User: A tryptophan sits on a helix at the binding site of my target, a SWIM-type domain-containing protein. How does my nanobody meet it?

Target: MIVIRTSNICQELMPEFQMPATSFYKDVNTNMKMAPVDREKANVYMEWYGVEFDQLVTSLYGDKFLLYLRTFSSDNLCYVKSSCRAEMKKKMYYVVDISFTKHGFVHEAQCECGAGEGPFVHCKHVRTVLYACVKFVQSGEVKVGSSCTEKLQSFH

Starting nanobody: QVQLVESGGGLVQAGGSLRLSCAASGRGSSAPVFGWFRQAPGKEREFVAAIDISFVSTYYADSVKGRFTISRDNAKNTVYLQMNSLKPEDTAVYYCAAGRPGRTGYGSPGEYDYWGQGTQVTVSS

The two are predicted to dock like this:
Amino acid sequence: MIVIRTSNICQELMPEFQMPATSFYKDVNTNMKMAPVDREKANVYMEWYGVEFDQLVTSLYGDKFLLYLRTFSSDNLCYVKSSCRAEMKKKMYYVVDISFTKHGFVHEAQCECGAGEGPFVHCKHVRTVLYACVKFVQSGEVKVGSSCTEKLQSFH
Amino acid sequence: QVQLVESGGGLVQAGGSLRLSCAASGRGSSAPVFGWFRQAPGKEREFVAAIDISFVSTYYADSVKGRFTISRDNAKNTVYLQMNSLKPEDTAVYYCAAGRPGRTGYGSPGEYDYWGQGTQVTVSS
């Protein structure tokens, strides 16, 4: 017995977290428009998991633990990619991916740090990137650090 | 601690209307998805409607499309279910639920983390 409506596709199974190719992303410092995330919208995601922008997160951001902040908008979602430095391991970085709805709410999040793969990672690295997104939308500026190849990136 | 409190149920004649309310407190006010489910005597709990705040979208069971409307008042942290053109088949206990179901999980009770105690809706012929 088939109960699937042919004119309206039944809701598909939730796809695994998928990211656009890295080449589509552009640095937010190039006057890029970002999803309209703010603190209240970010809190919808964080409060559900009992986490917050605590002092650790604000310190990681202020100490420029993020190497870059890059974004790409598709028809339905706005994607953000960053790399967050590991606190305890020299020169180790974790790639963080966040997608937002066009309305500025977190849709999915992933981090390489071993907190598990998406779609709803909420580790300190994800929260630091989310904090950076909130700050960028608020002020137009983002605190990012330099890598060993900083000279090539800093002219942007 | 999330609390969900339904109200607005009652007895109504077929063809009539009712508006259910679900007041959310605690973390429930931050829930990205609210759903309404119903359970008639001798039947399994079934999906009625959901509102997804993140995508600003609504979803309905086929049996209620065009008759029921889900909405939310963010200022009051309250979700509503406007039920029009009621039928005797709509008689059930209606439950409000809050959670973060995936986009394919709006109709799955197990995807919701918090539930109200329910409000009775009885539609007489």

Model: That tryptophan, target W48, lies against binder A31 and P32 in CDR1 and R100, D113 and Y114 in CDR3. Binder S30 hydrogen-bonds to target E47, while CDR2 covers target L77, T101, H103, F105 and H107. Numbering is sequential along each chain, not by an antibody scheme. All structures and outcomes here come from predictions rather than measurements.

User: Does the S30L, Y59T, Y114A design hold on to the target more tightly?

Model: Yes, its predicted grip tightens, and it becomes the parent sequence. In CDR1, L30 trades serine's hydrogen bond for packing against target V44 and E47, plausibly a good setting for a nonpolar side chain. A114 gives up tyrosine's contact with target W48, and CDR2 position 59 has no steady contact either way. The pose shifts, bringing binder R27 to target G50, binder P32 to target V44, and binder R100 into a hydrogen bond with the target V106 backbone. No single replacement can take the credit.

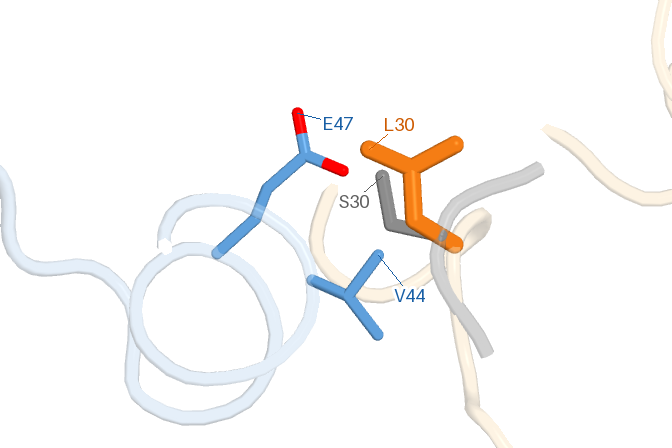
S30L beside target V44 and E47, with the old side chain gray, the new one orange and target residues blue. In every panel, a dashed line is a polar contact in that particular model; a bond that most other predictions lack is treated as absent in the text.

User: Is the L30Q, A31Y, V56I design predicted to be the better binder?

Model: No, it is predicted far worse, with no reliable placement on the target. In the parent sequence, L30 meets target V44 and E47, A31 meets target W48, and V56 in CDR2 meets target H103. Glutamine adds polarity and tyrosine adds bulk, either of which might spoil the fit along the helix.

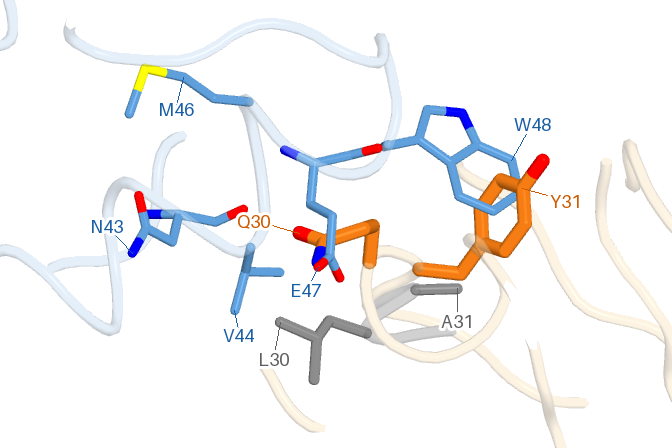
L30Q and A31Y overlaid on the parent pose, near target V44, E47 and W48.

User: Is binding gained or reduced with L30W and R100L?

Model: Predicted binding is sharply reduced, and the pose becomes uncertain. Binder R100 lies against target Y45 and W48 in the parent and hydrogen-bonds to the target V106 backbone. Leucine's shorter side chain cannot donate such a bond, while tryptophan may be too large to replace L30.

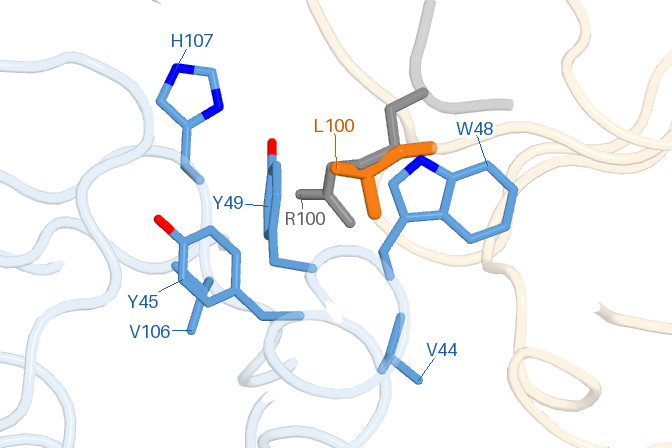
R100L among target Y45, W48, Y49 and V106.

User: Do R27D and S54W leave affinity intact?

Model: No, predicted affinity drops steeply, and no dependable complex emerges. R27D reverses a CDR1 charge beside target G50. In the parent's CDR2, S54 rests on target F105 and makes a backbone hydrogen bond to target T101, a close approach that tryptophan could obstruct.

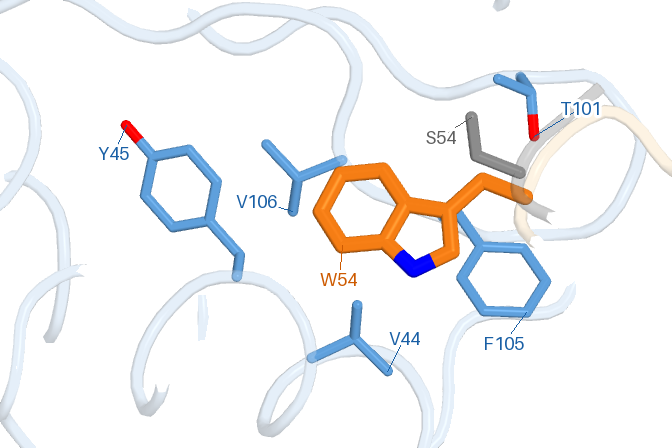
S54W overlaid on the parent pose, near target T101 and F105.

User: Does the S29E, R100Q design grip more tightly?

Model: Seemingly not; its predicted grip loosens greatly, leaving its contacts unclear. Binder S29 only grazes target E47, but glutamate there could bring like charges together. Glutamine at binder position 100 also removes the positive charge that may suit the rings of target Y45 and W48.

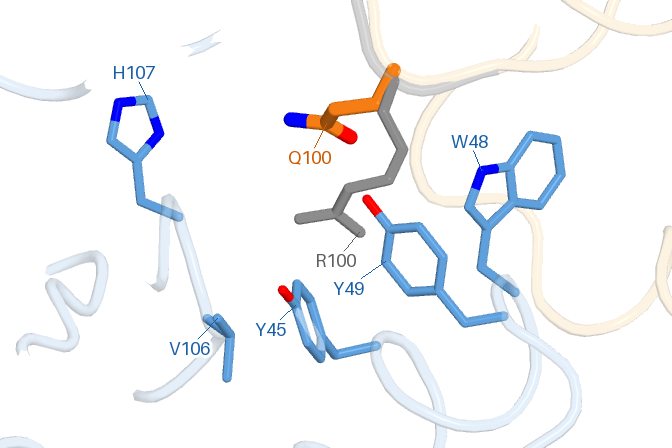
R100Q overlaid on the parent pose, near target Y45, W48 and V106.

User: Do G28I, S29F and D113T make a better binder?

Model: No, the prediction is much worse, without a trustworthy pose. Small CDR1 residues at the edge of target E47 become bulky and hydrophobic, and threonine replaces the CDR3 aspartate lying against target W48. Either loop could be responsible.

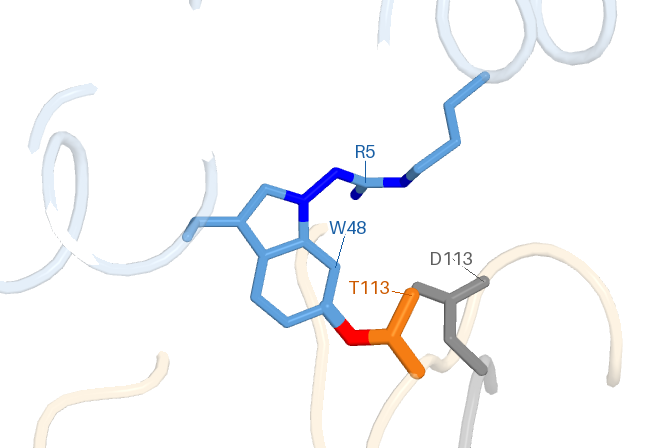
D113T with target R5 and W48.

User: Is binding gained or reduced with G28F and I53T?

Model: Gained, by prediction, so this becomes the parent sequence. F28 lays an aromatic ring against target W48, which glycine only brushes. In CDR2, the smaller, polar T53 loses isoleucine's packing on target V44 and only skims target F105.

The pose shifts too: binder P101 meets target Y45 and W48, binder R27 moves from target G50 to W48, and binder L30 and P32 leave target V44. Fuller coverage of the tryptophan may help, although neither replacement is tested alone.

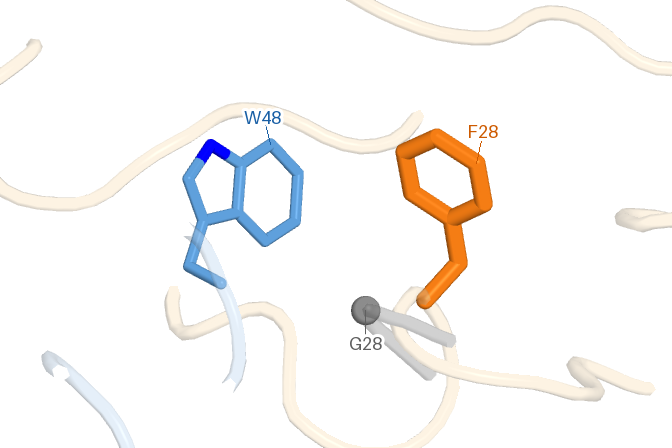
G28F beside target W48, with the old binder overlaid on the new pose.

User: Does affinity survive R27Y, F28W and D113S?

Model: No, computed affinity falls a long way, and the binder has no clear position. Each replaced residue touches target W48 in the parent, and R27 also hydrogen-bonds to its backbone. Bulkier rings in CDR1 might crowd it, while serine offers less reach from CDR3.

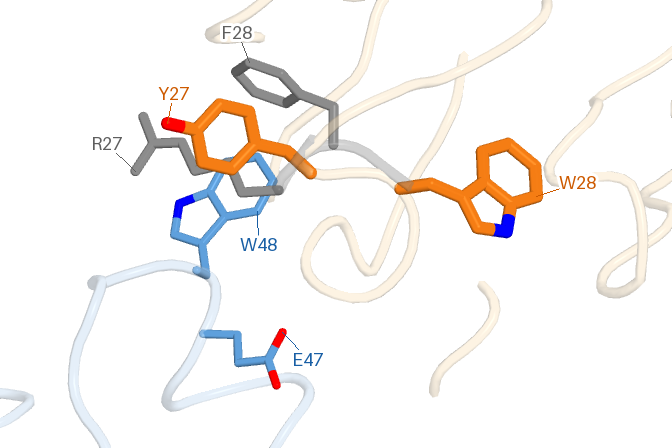
R27Y and F28W overlaid on the parent pose, near target E47 and W48.

User: Does the A31Y, S54T, A98S design hold on more tightly?

Model: Apparently not; its modelled hold is far weaker and its pose unresolved. Tyrosine again replaces the small A31 against target W48, and threonine adds a branch where S54 approaches target T101 and F105. Crowding is plausible at either spot. A98 in CDR3 scarcely reaches target W48, though its replacement could matter too.

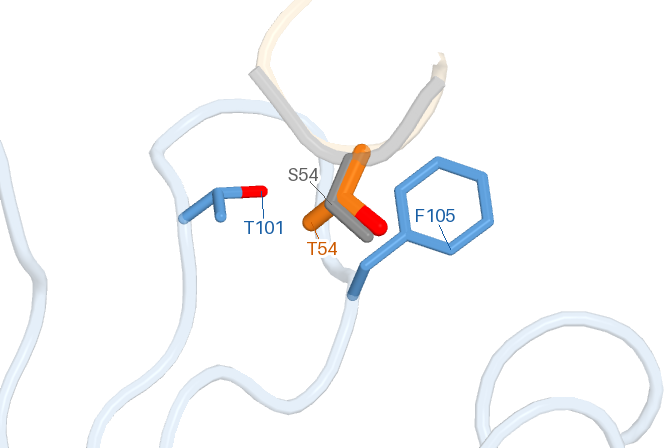
S54T overlaid on the parent pose, near target T101 and F105.

User: Is the F28G, S29Y design predicted to bind better?

Model: No, it is predicted far worse, with no convincing placement. Glycine removes the ring resting on target W48. Binder S29 has no steady target contact, so any effect of tyrosine might come through the shape of CDR1. This design cannot separate the two replacements.

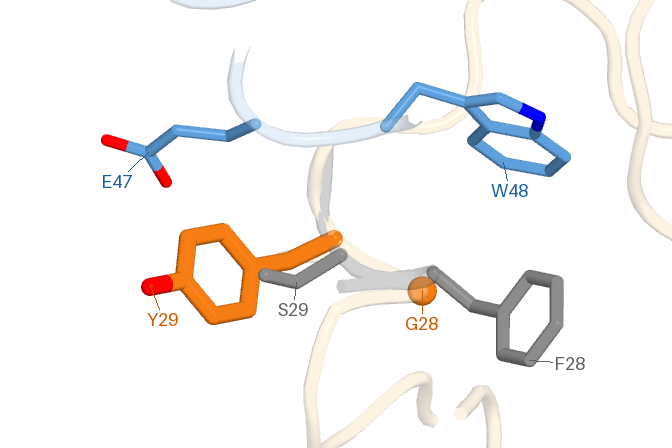
S29Y and F28G overlaid on the parent pose, near target E47 and W48.

User: Do R100F and P101A raise or lower binding?

Model: They lower predicted binding greatly, and the new contacts cannot be read. Both parent residues touch target W48, and P101 also meets target Y45. Losing arginine's charge or proline's rigidity may unsettle this part of CDR3.

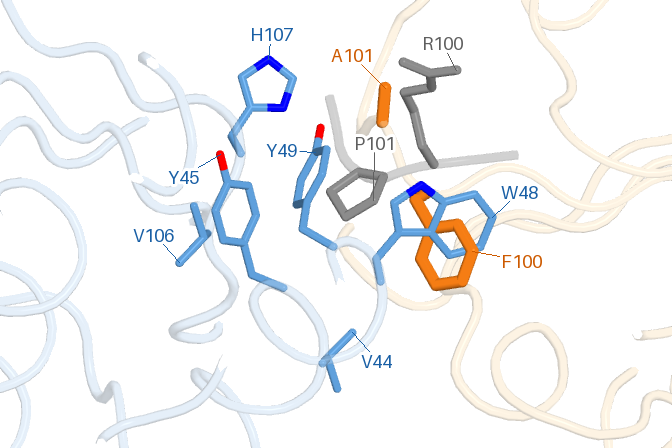
R100F and P101A overlaid on the parent pose, near target Y45 and W48.

User: Do F28G and G105R leave affinity intact?

Model: Predicted affinity actually increases, by a large margin, making this the parent sequence. G28 gives up packing on target W48 and makes a backbone hydrogen bond to target E47. Binder R27 loses its hydrogen bond to the target W48 backbone but settles against target Y49 and G50, and framework V2 reaches target W48.

CDR3 position 105 has no steady target contact before or after, so contacts do not explain any contribution from arginine. Since F28G fares so differently alongside S29Y, the accompanying replacement evidently matters.

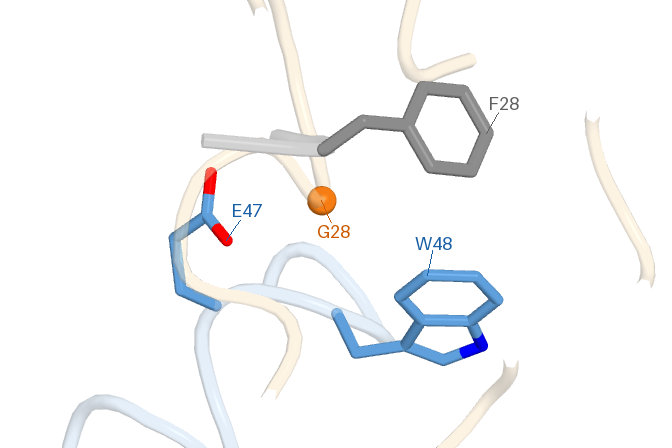
F28G beside target E47 and W48.

User: Does the G28N, L30S design hold the target more tightly?

Model: Seemingly not; its predicted grip is much looser. N28 exchanges glycine's backbone bond to target E47 for packing on target W48 and a hydrogen bond to that residue's backbone. S30 hydrogen-bonds to target E47 in place of leucine's packing, and binder R27 leaves target Y49. The new polar contacts apparently fail to repay what is lost.

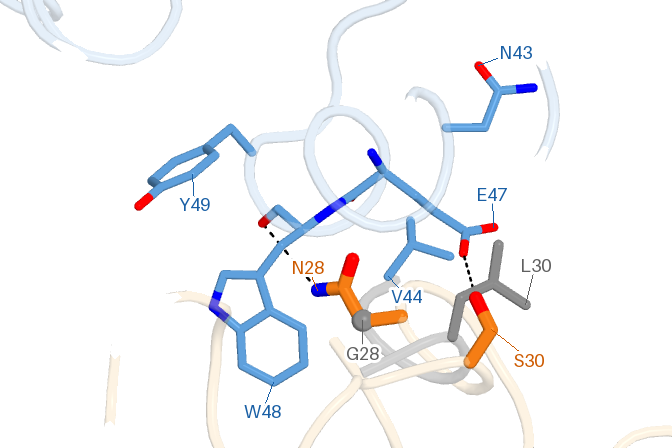
L30S and G28N near target V44, E47, W48 and Y49.

User: Is the S29R, F55I, R100S design the better binder?

Model: No, it is predicted far worse, even though R29 turns a glancing contact with target E47 into a salt bridge. In CDR2, F55 spans target L77, T101 and H107, whereas I55 keeps only target T101, suggesting that this patch suits a broad ring. S100 still touches target W48 but lacks arginine's length and charge, so it may share the blame.

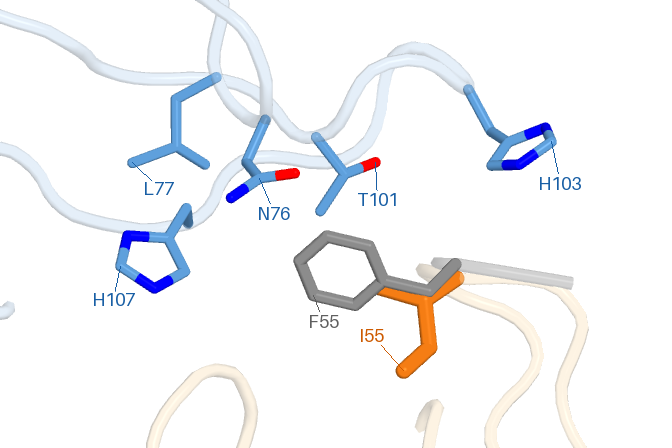
F55I near target L77, T101 and H107.

User: Is binding gained or reduced with A31S, S54L and V56L?

Model: Heavily reduced in the prediction, with no settled pose. Serine puts a hydroxyl where binder A31 meets target W48. The leucines enlarge S54, next to target T101 and F105, and V56, next to target H103, possibly pushing CDR2 away.

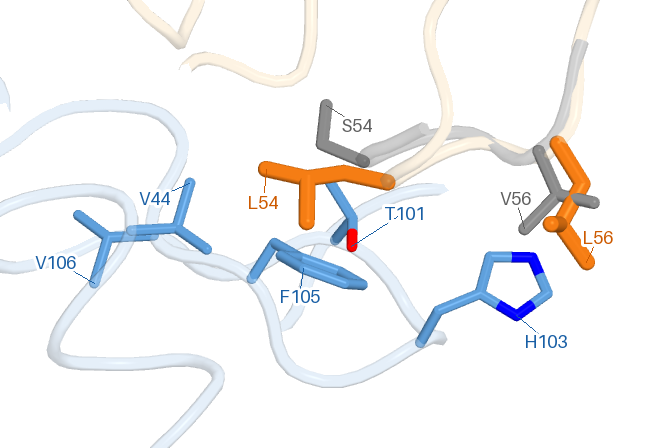
S54L and V56L overlaid on the parent pose, near target T101, H103 and F105.

User: Is affinity preserved with L30W, P101R and T104S?

Model: No, expected affinity drops sharply, and the bound arrangement is uncertain. Tryptophan adds bulk where L30 lies on target E47, and a flexible, charged arginine replaces the proline against target Y45 and W48. Either seems a likelier cause than trimming CDR3's T104, which hardly reaches target H107, but none is isolated.

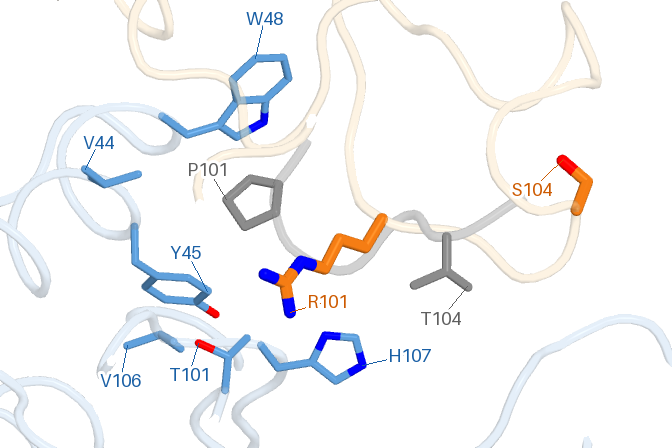
P101R and T104S overlaid on the parent pose, near target Y45, W48 and H107.

User: Which design comes out best overall?

Model: The one made with F28G and G105R, predicted to bind far better than the start and with a confidently modelled interface. It carries S30L, I53T, Y59T, G105R and Y114A, with position 28 back to glycine.

Its sequence: QVQLVESGGGLVQAGGSLRLSCAASGRGSLAPVFGWFRQAPGKEREFVAAIDTSFVSTTYADSVKGRFTISRDNAKNTVYLQMNSLKPEDTAVYYCAAGRPGRTRYGSPGEYDAWGQGTQVTVSS

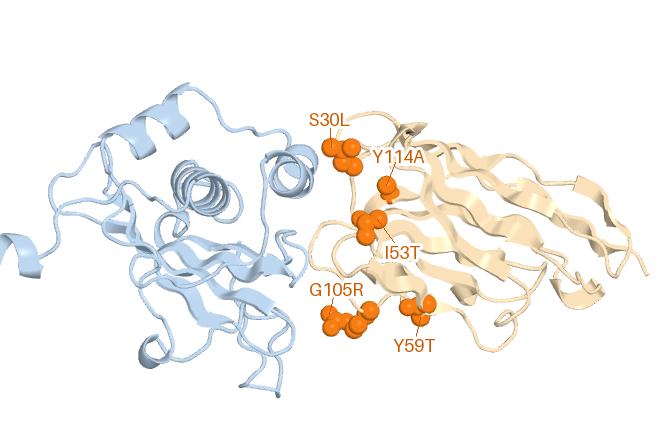
The whole final complex, with the target pale blue, the binder pale orange and side chains that differ from the start as orange spheres.

User: What does this target want from a binder?

Model: The predictions favor surrounding target W48 with binder V2, a small A31, a long, positive R100, a rigid P101 and D113. Along the same helix, they favor leucine at binder position 30 and the G28 backbone against target E47, with binder P32 on target V44 and binder R27 over target Y49 and G50. In CDR2, they favor a small S54 beside target T101 and F105, an aromatic F55 across target L77, T101 and H107, and a compact V56 against target H103.

They argue against enlarging binder positions 29, 31, 54 or 56, swapping L30 for tryptophan or a polar residue, and replacing F55, R100, P101 or D113. Each warning is an inference from designs with several replacements. An added hydrogen bond or salt bridge does not ensure better predicted binding when existing packing is lost along with it.